Antibody Fv designs against a Bradyrhizobium nucleotidyltransferase

The target is a predicted nucleotidyltransferase from Bradyrhizobium, possibly a single domain of it, and its residues carry no prefix: MIDGELAQQLADWAEATNAVAALWLFGSRANGTARADSDHDLALELRPKIKDHDWAFGDFICEGDDWKVQLRDIVRTDVSLVGFRDDLPGKFDPRVDGICLWRREKGTD

The starting Fv has heavy (H:) and light (L:) chains, each numbered sequentially: VH: QVQLQQWGAGLLKPSETLSLTCAVYGGSFKYVYLSWIRQPPGKGLEWIGEINSSGSTNYNPSLKSRVTISVDTSKNQFSLKLSSVTAADTAVYYCARAPPLADLTFFANWGQGTLVTVSS VL: DVVMTQSPLSLPVTPGEPASISCRSSQSLLNSNGYNFLDWYLQKPGQSPQLLIYLNTIRASGVPDRFSGSGSGTDFTLKISRVEAEDVGVYYCMQDDGTTATFGQGTKVEIK

Backbone model:
């Protein structure tokens, strides 16, 4: 479980990270089996491409390691960071057993 | 930033077991697919198989009976074993890593390659 | 069981000319959301392969815009609008259906 102060820090990070459409917690901390020193398994739902430019995947590929460090500084454990798109089928879906911590508002946000 | 370094014996006799190891530095090891690909001298690329950090594998059907890929999450390493080698297994062997994307498994990072020669 | 077939297998070029490489798959690579799961790699002489294009049309980071991918379903094309000397090497298309990855045979591009 994520406390309210931590949840707000994660939300602020996600809002400042333009490629992120939603931030998800999954794995042992989402299903309640985590130890105090367990990793945070975090997933980034990435924003869709614009025409033929998949800018959010590009940002994640280039900057994802820095984002992992930033998130590690927030949660104070190791972080496993995964990216995904809502509009692409994948080998697994972090949302199935996950908790949505933050979502970018659509339209008039 | 992400670097893959690979090592293992480069000269084998027929019937021996090929064994290579690849270490991942500077990037996620969890929730990524890690692959081995080979290239016989002067020929094209052949995918051997993949593994994720939970030990789940997929293998090229043509090699499946002889291939074992394993992972050591405590060392951020994964390895290839190919049993019963012959001269046809002479190739440069590459390890490769997909980015930590649930949707896509393209090979974003590659090791430096290891030439394995099977002699008589 | 997906077979990837490239043509030509050898492509001599003159610098400044366009070049075009064909890749055909035995099964459609188009998913229900309109994405083609087809990637292109370049292996320069003496180097490991490097990603050029993923999802058929999206250039990897640092790849010049003279490289473009097109096509859909089973027929795909990689184009180089103006070949440069640094573009020599072997080009591979690849598909990954979630369980098995398959490369084409490769197209060797060299300066004539």
């Amino acid at each position: 479980m994520i406390d309210g102060e931590l949840a707000q820090q994660l939300a602020d990070w996600a809002e400042a990270t333009n490629a992120v459409a939603a931030l998800w917690l999954f794995g042992s901390r989402a299903n309640g089996t985590a130890r105090a020193d367990s990793d945070h398994d975090l997933a980034l739902e990435l924003r869709p491409k614009i025409k033929d430019h998949d800018w959010a995947f590009g940002d994640f590929i280039c900057e994802g390691d820095d984002w992992k460090v930033q998130l590690r500084d927030i949660v104070r454990t190791d972080v496993s960071l995964v990216g995904f798109r809502d509009d692409l089928p994948g080998k697994f879906d972090p949302r199935v057993d996950g908790i949505c911590l933050w979502r970018r508002e659509k339209g008039t946000d | 930033q992400v670097q893959l370094q690979q090592w293992g014996a480069g000269l084998l006799k027929p019937s021996e077991t090929l064994s290579l190891t690849c270490a991942v530095y500077g990037g996620s090891f969890k929730y990524v697919y890690l692959s081995w690909i080979r290239q016989p001298p002067g020929k094209g690329l052949e995918w051997i198989g993949e593994i994720n950090s939970s030990g789940s594998t997929n293998y090229n059907p043509s090699l499946k009976s002889r291939v074992t890929i394993s992972v050591d999450t405590s060392k951020n390493q994964f390895s290839l074993k190919l049993s019963s080698v012959t001269a046809a297994d002479t190739a440069v062997y590459y390890c490769a890593r997909a980015p930590p994307l649930a949707d896509l498994t393209f090979f974003a990072n590659w090791g430096q390659g290891t030439l394995v020669t099977v002699s008589s | 069981d997906v077979v990837m077939t490239q043509s030509p297998l050898s492509l001599p070029v003159t610098p400044g000319e366009p070049a075009s490489i064909s890749c055909r798959s035995s099964q459609s690579l188009l998913n229900s959301n309109g994405y083609n799961f087809l990637d292109w790699y370049l292996q320069k002489p003496g180097q490991s392969p490097q990603l050029l294009i993923y999802l058929n049309t999206i250039r990897a980071s640092g790849v010049p815009d003279r490289f473009s991918g097109s096509g859909s379903g089973t027929d795909f094309t990689l184009k180089i609008s103006r070949v440069e000397a640094e573009d020599v090497g072997v080009y591979y298309c690849m598909q990954d259906d979630g369980t098995t990855a398959t490369f084409g045979q490769g197209t060797k591009v060299e300066i004539k």

Every structure and every effect on binding described here is a computed prediction, not a measurement.

Design 1. H:Y33→N replaces a CDR-H1 ring lying against K91. H:D103→N changes a CDR-H3 residue that rests on F84 and L88 and hydrogen-bonds to the R85 backbone. Computed for the pair: tighter binding than the starting Fv, so this becomes the incumbent. H:N103 adds hydrogen bonds to the L88 and P89 backbone, while H:N33 hardly reaches K91 and the H:E50 salt bridge to that lysine goes. An amide can donate hydrogen bonds to backbone carbonyls where a carboxylate cannot, which may explain the gain, though neither mutation is tested alone.

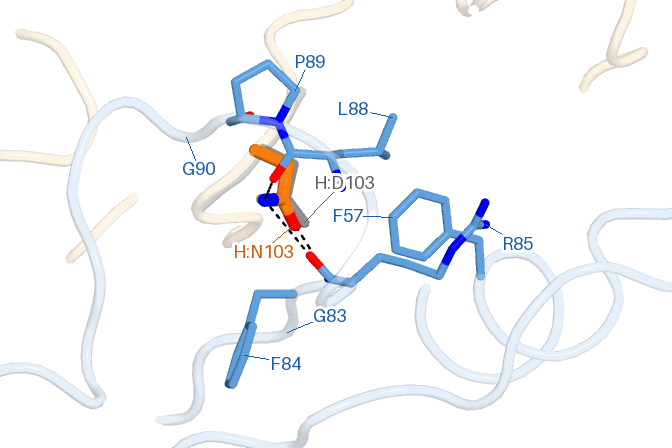
H:D103→N beside F84, R85, L88 and P89, with the old side chain gray, the new one orange and target residues blue. These views use one predicted model apiece and draw its polar contacts as dashes; some don't hold up in repeat predictions, and the text doesn't count them.

Design 2. H:P100→D alters a CDR-H3 proline that sits against F60 and pairs backbone to backbone with G83, and H:N103→G removes the amide bonded to the R85–P89 loop. In summary, predicted binding moves sharply downward. Both new residues only graze the target, and H:A102 loses its backbone bond to K91. The likely cost is a more flexible CDR-H3 with fewer anchors.

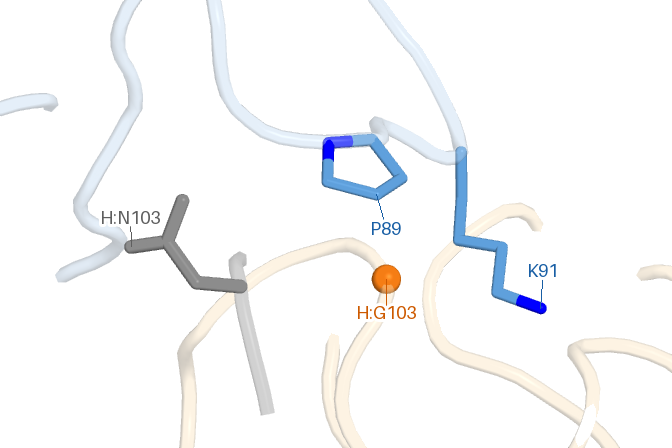
H:N103→G near P89 and K91, with the old binder laid onto the new pose.

Design 3. In CDR-H3, H:A102→P changes a residue that touches F92 and bonds through its backbone to G83 and K91. H:T105→N replaces a hydrogen-bond partner of K91. If these go ahead, the incumbent is expected to remain much the better binder. H:P102 keeps only the F92 contact, H:N105 makes no lasting one, and the L:D96 salt bridge to K91 disappears. Proline has no backbone NH to donate, making it the likelier culprit.

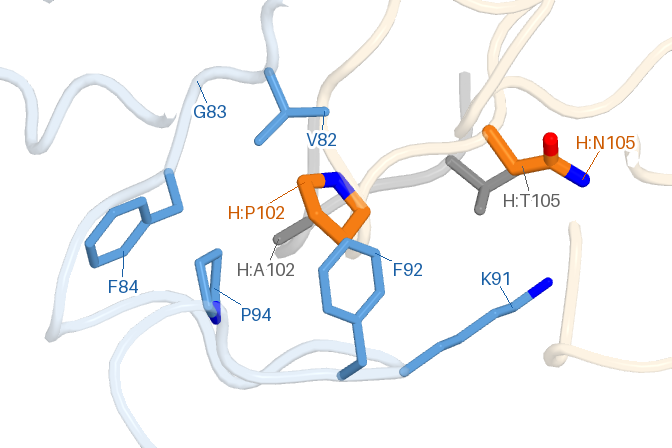
H:A102→P and H:T105→N with G83, K91 and F92.

Design 4. H:G27→H and the framework mutation L:Y54→V change marginal contacts, the first with D65 and the second with D54, F57 and I61. H:Y31→H replaces a CDR-H1 ring that lies among F26, D41, S80, V82 and F92 and hydrogen-bonds to D41. The computed result is much weaker binding. H:H27 reaches D65 and V69 and L:V54 meets I61, but H:H31 retains only S80. The smaller, more polar ring probably fills the tyrosine's largely hydrophobic site poorly.

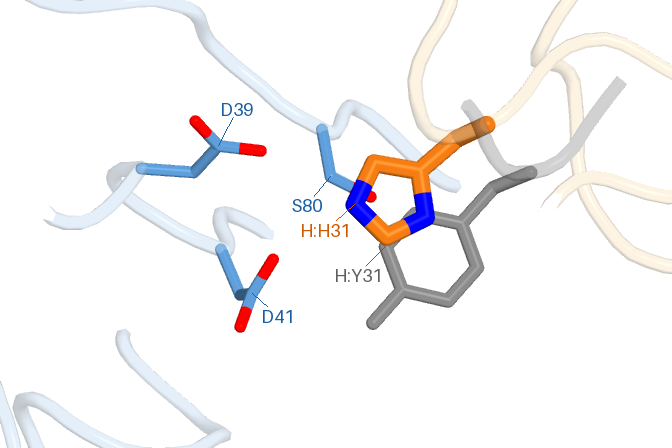
H:Y31→H near D39, D41 and S80, with the old binder laid onto the new pose.

Design 5. H:G26→V and H:G27→Y put side chains on CDR-H1 glycines that only brush D65. The predicted direction for binding is steeply downward. H:V26 meets D65, and H:Y27 lies along K68, V69 and R72, hydrogen-bonding to the arginine. Elsewhere, H:L104 leaves F57 and L88, and L:Y35 loses its bond to R85. The added contacts at the edge may displace the centre, or the loop may need glycine's backbone freedom.

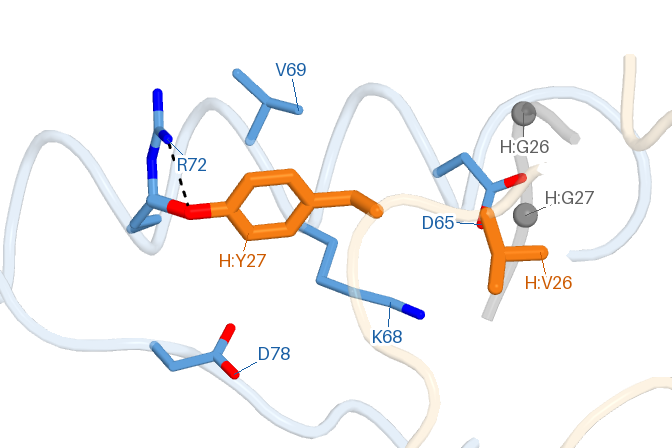
H:G26→V and H:G27→Y beside D65, K68, V69 and R72, with the old binder laid onto the new pose.

Design 6. H:P100→L replaces the proline at F60 and G83, and L:G98→D adds a charge in CDR-L3 where glycine scarcely reaches K91. With both in place, the incumbent is predicted to be the better binder by far. The complex cannot be modelled with confidence, so there are no reliable contacts to explain the loss or assign it to either mutation.

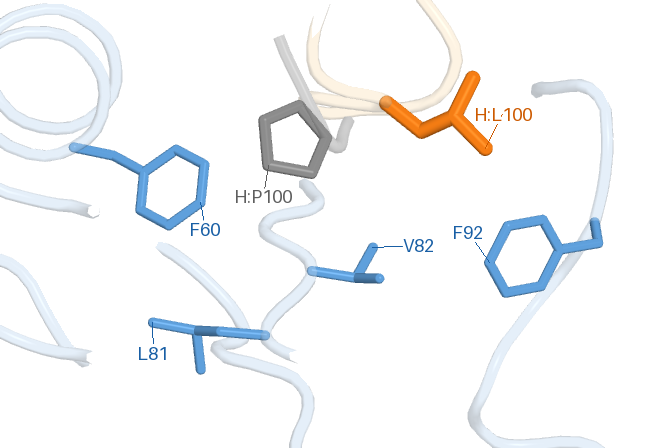
H:P100→L with F60, L81, V82 and F92.

Design 7. H:S53→R changes a CDR-H2 residue touching F92, and L:N31→T a CDR-L1 residue touching P89. Computed binding is essentially unaltered, and the incumbent stays. Each new residue keeps its predecessor's partner, although H:P99 and H:F106 leave I61 and H:A102 loses its bond to K91. Both positions seem tolerant, unless the two effects cancel.

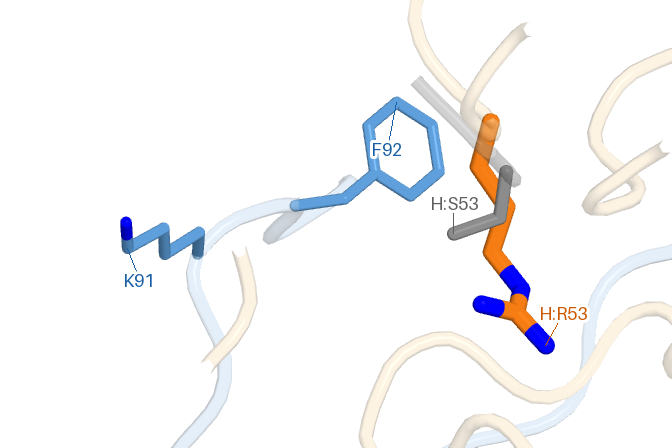
H:S53→R near K91 and F92.

Design 8. H:N103→V swaps the loop-binding amide for a branched hydrocarbon. L:Y35→R replaces a CDR-L1 tyrosine that lies against D87 and L88 and hydrogen-bonds to R85 and D87. For predicted binding, the direction is strongly downward. Both new residues touch L88, but the hydrogen bonds are gone and L:R35 sits close to K49 and R85. Repulsion between positive charges probably compounds the loss of polar contacts.

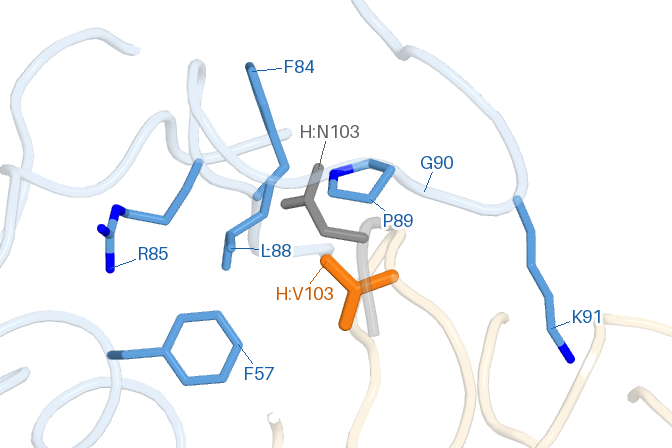
H:N103→V beside F84, R85, L88 and P89.

Design 9. H:L101→P changes the CDR-H3 leucine nestled against F57, F60 and G83, and L:Y35→W enlarges the ring bonded to R85 and D87. Should these go ahead, the incumbent is expected to bind far better. The pose shifts: H:P101 meets F60 and I61, L:W35 moves to F57, and H:Y31 loses V82 and its bond to D41. Losing the leucine's reach and the tyrosine's hydroxyl together plausibly unseats the Fv.

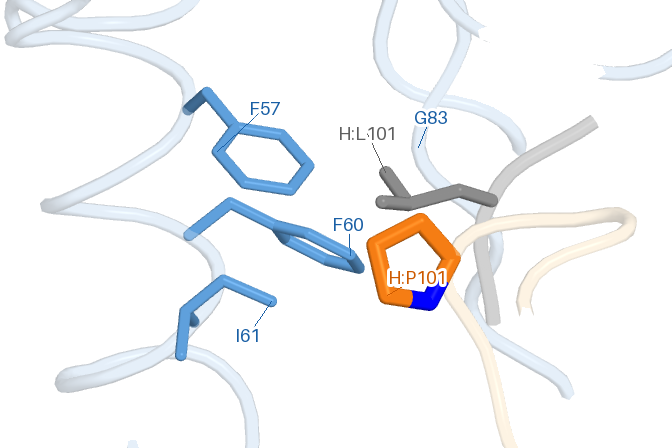
H:L101→P among F57, F60, I61 and G83.

Design 10. H:S54→L changes a CDR-H2 contact with F92, H:L101→Y the leucine at F57 and F60, and H:N103→H the amide on the R85–P89 loop. Computed for the three: far weaker binding. H:L54 still meets F92, and H:H103 keeps the backbone bonds and adds G90. H:Y101 trades F60 for F84, R85 and L88, while H:L104 loses F57 and L88. The larger rings may crowd CDR-H3, but the many new contacts leave the loss poorly explained.

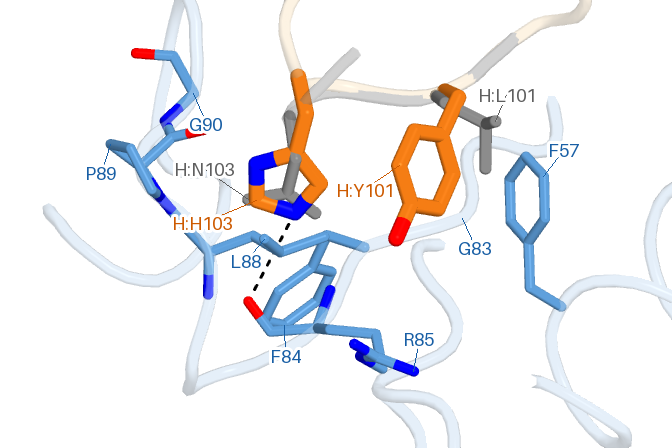
H:L101→Y and H:N103→H with F57, F84, R85, L88 and G90.

Design 11. H:T105→N and L:D96→N, in CDR-L3, replace a hydrogen-bond partner and a salt-bridge partner of K91. L:I58→N changes a CDR-L2 isoleucine resting against D54. Predicted binding moves upward, and all three carry forward in a new incumbent. L:N58 hydrogen-bonds to both the side chain and backbone of D54, H:N105 touches K91, and L:N96 has no stable partner. An amide suits an aspartate better than a hydrocarbon does, a plausible but unisolated source of the gain. H:N105 appears here too, strengthening the case against proline in design 3.

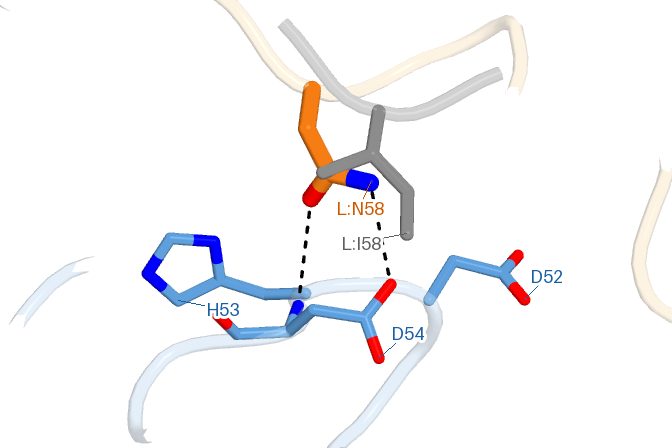
L:I58→N beside D52, H53 and D54.

Design 12. H:N103→G removes the amide at the R85–P89 loop, H:L104→P changes a CDR-H3 contact with F57, and L:N58→I reverts the residue bonded to D54. If these are adopted, the incumbent is predicted to be much the stronger binder. H:P104 and L:I58 still touch F57 and D54 respectively, but H:G103 only skims its loop. Hydrogen bonds vanish from H:103 and L:58, and between H:A102 and K91, which probably accounts for much of the drop.

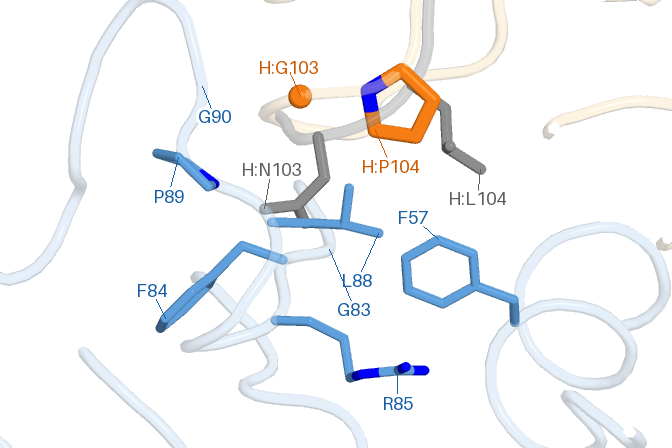
H:N103→G and H:L104→P with F57, R85, L88 and P89.

Design 13. H:Y31→F removes the hydroxyl bonded to D41, and H:N58→K changes a CDR-H2 residue at the fringe of K91. L:Y35→D replaces the tyrosine contacting K49, R85, D87 and L88. Binding is computed to be weaker. H:F31 keeps the ring contacts without the hydrogen bond, and H:K58 finds no lasting partner. L:D35 forms salt bridges with K49 and R85 but lies near the negative D87. Taken with design 8, this suggests that the mixed-charge patch suits a neutral residue better than either charge.

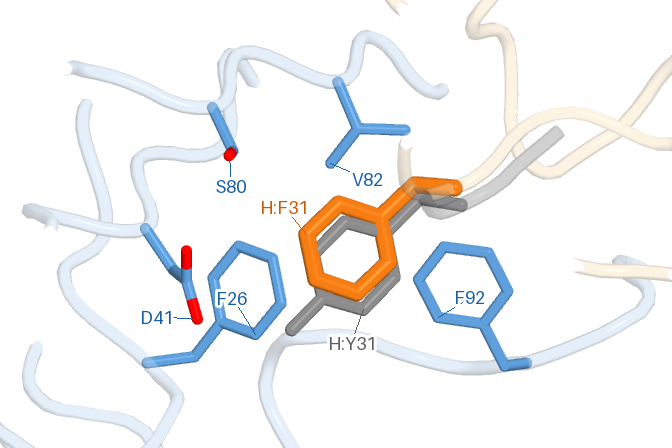
H:Y31→F among F26, D41, S80, V82 and F92.

Design 14. H:L101→V shortens the leucine touching F57, F60, I61 and G83, and H:N103→V replaces the amide held against F84, R85 and L88. The predicted trend in binding is sharply downward. H:V101 keeps only the phenylalanines, H:V103 touches L88 and P89 without hydrogen bonds, and H:L104 and L:L55 both leave F57. Valine seems too short for the first site and too nonpolar for the second.

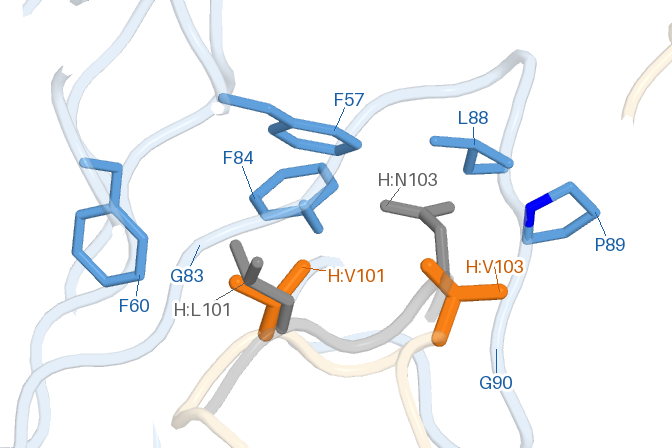
H:L101→V and H:N103→V with F57, F60, L88 and P89.

Design 15. H:N33→Y restores the original tyrosine where asparagine hardly reaches K91, and H:A108→L enlarges a CDR-H3 residue with no lasting target contact. If these go ahead, the incumbent is expected to be outperformed, so both are kept. H:Y33 lies against K91 again and H:L108 reaches I61. Each plausibly adds packing without disturbing existing contacts, though their shares cannot be separated.

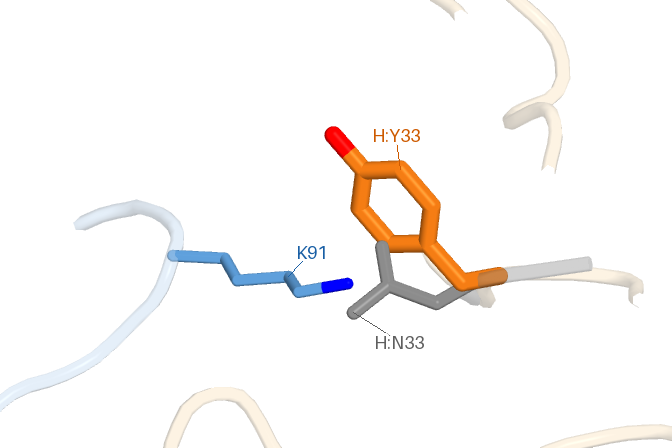
H:N33→Y beside K91.

Design 16. H:Y33→F removes the hydroxyl from the ring against K91, and L:N58→S shortens the residue bonded to the side chain and backbone of D54. Computed for the pair: about the same binding, so the incumbent stands. H:F33 still rests on K91, and L:S58 keeps a hydrogen bond to the D54 side chain. A ring at the first position and a small donor at the second appear sufficient.

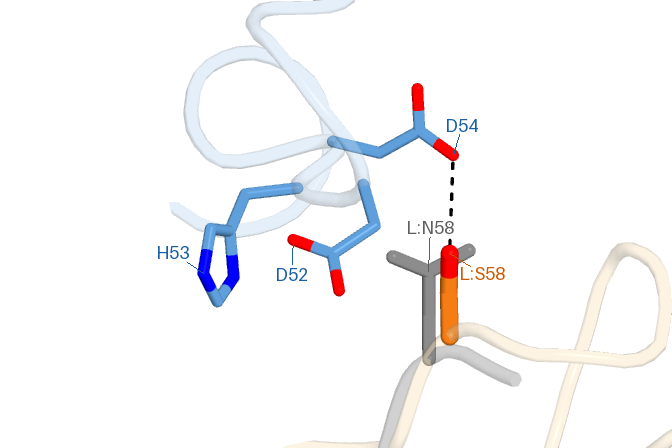
L:N58→S near D52, H53 and D54.

Design 17. H:P100→D and H:N103→G again replace the proline at F60 and G83 and the amide on the R85–P89 loop. L:F37→L changes a CDR-L1 ring against L88 and P89. Predicted binding heads downward. This time H:D100 preserves the proline's contacts, but H:G103 and L:L37 only graze the loop, and H:A102 loses F92 and its bond to K91. A looser hold on this stretch of the target is the likely cause.

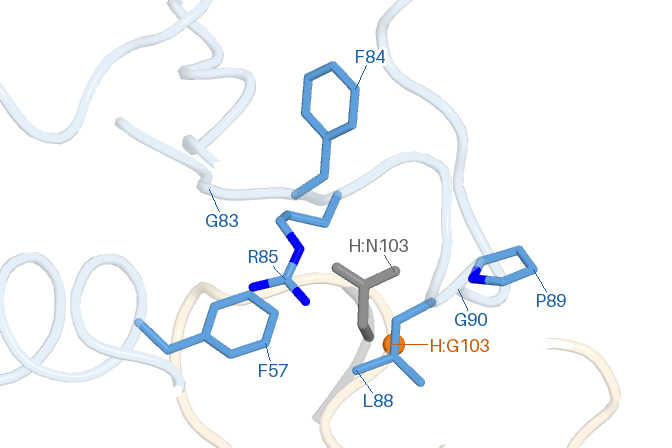
H:N103→G with F84, R85, L88 and P89.

Design 15 is the best overall, with a confidently modelled interface and far better predicted binding than the start. It carries H:D103→N, H:T105→N, H:A108→L, L:I58→N and L:D96→N: VH: QVQLQQWGAGLLKPSETLSLTCAVYGGSFKYVYLSWIRQPPGKGLEWIGEINSSGSTNYNPSLKSRVTISVDTSKNQFSLKLSSVTAADTAVYYCARAPPLANLNFFLNWGQGTLVTVSS VL: DVVMTQSPLSLPVTPGEPASISCRSSQSLLNSNGYNFLDWYLQKPGQSPQLLIYLNTNRASGVPDRFSGSGSGTDFTLKISRVEAEDVGVYYCMQNDGTTATFGQGTKVEIK

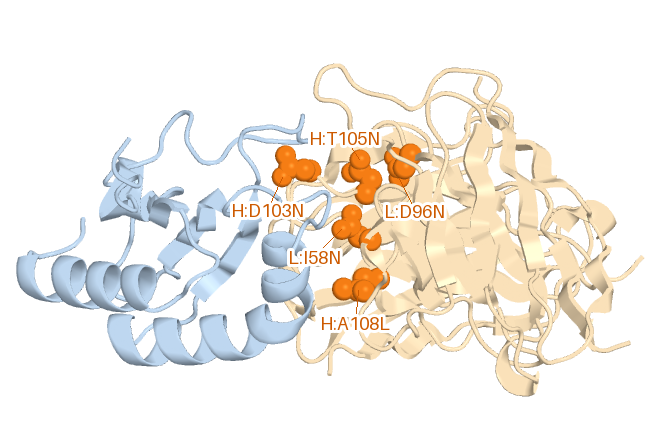
The final complex, with the target pale blue, the binder pale orange and side chains that differ from the start as orange spheres.

The predictions favor a CDR-H3 that combines backbone pairing with hydrophobic packing, although every design mixes mutations and each positional preference is an inference. H:P100 and H:A102 pair with the G83 backbone, and H:A102 also with that of K91. Leucines at H:101, H:104 and H:108 cover the helical face formed by F57, F60 and I61. H:103 is best served by asparagine, a compact neutral residue that bonds to the backbone of R85, L88 and P89.

Around that centre, the predictions favor tyrosine at H:31 for the F26, V82 and F92 site and its bond to D41, which also forms a salt bridge with H:K30. They favor tyrosine at L:35 for the mixed charges of K49, R85 and D87, aromatic rings at H:33 against K91 and at L:37 against L88 and P89, and asparagine or serine at L:58 for D54.

The changes to avoid are those that accompany weaker predicted binding: new prolines at H:101, H:102 or H:104, replacing H:P100, H:L101 or H:N103, bulk at H:26 and H:27, and either charge at L:35. Extra contacts look useful only when the central ones stay in place.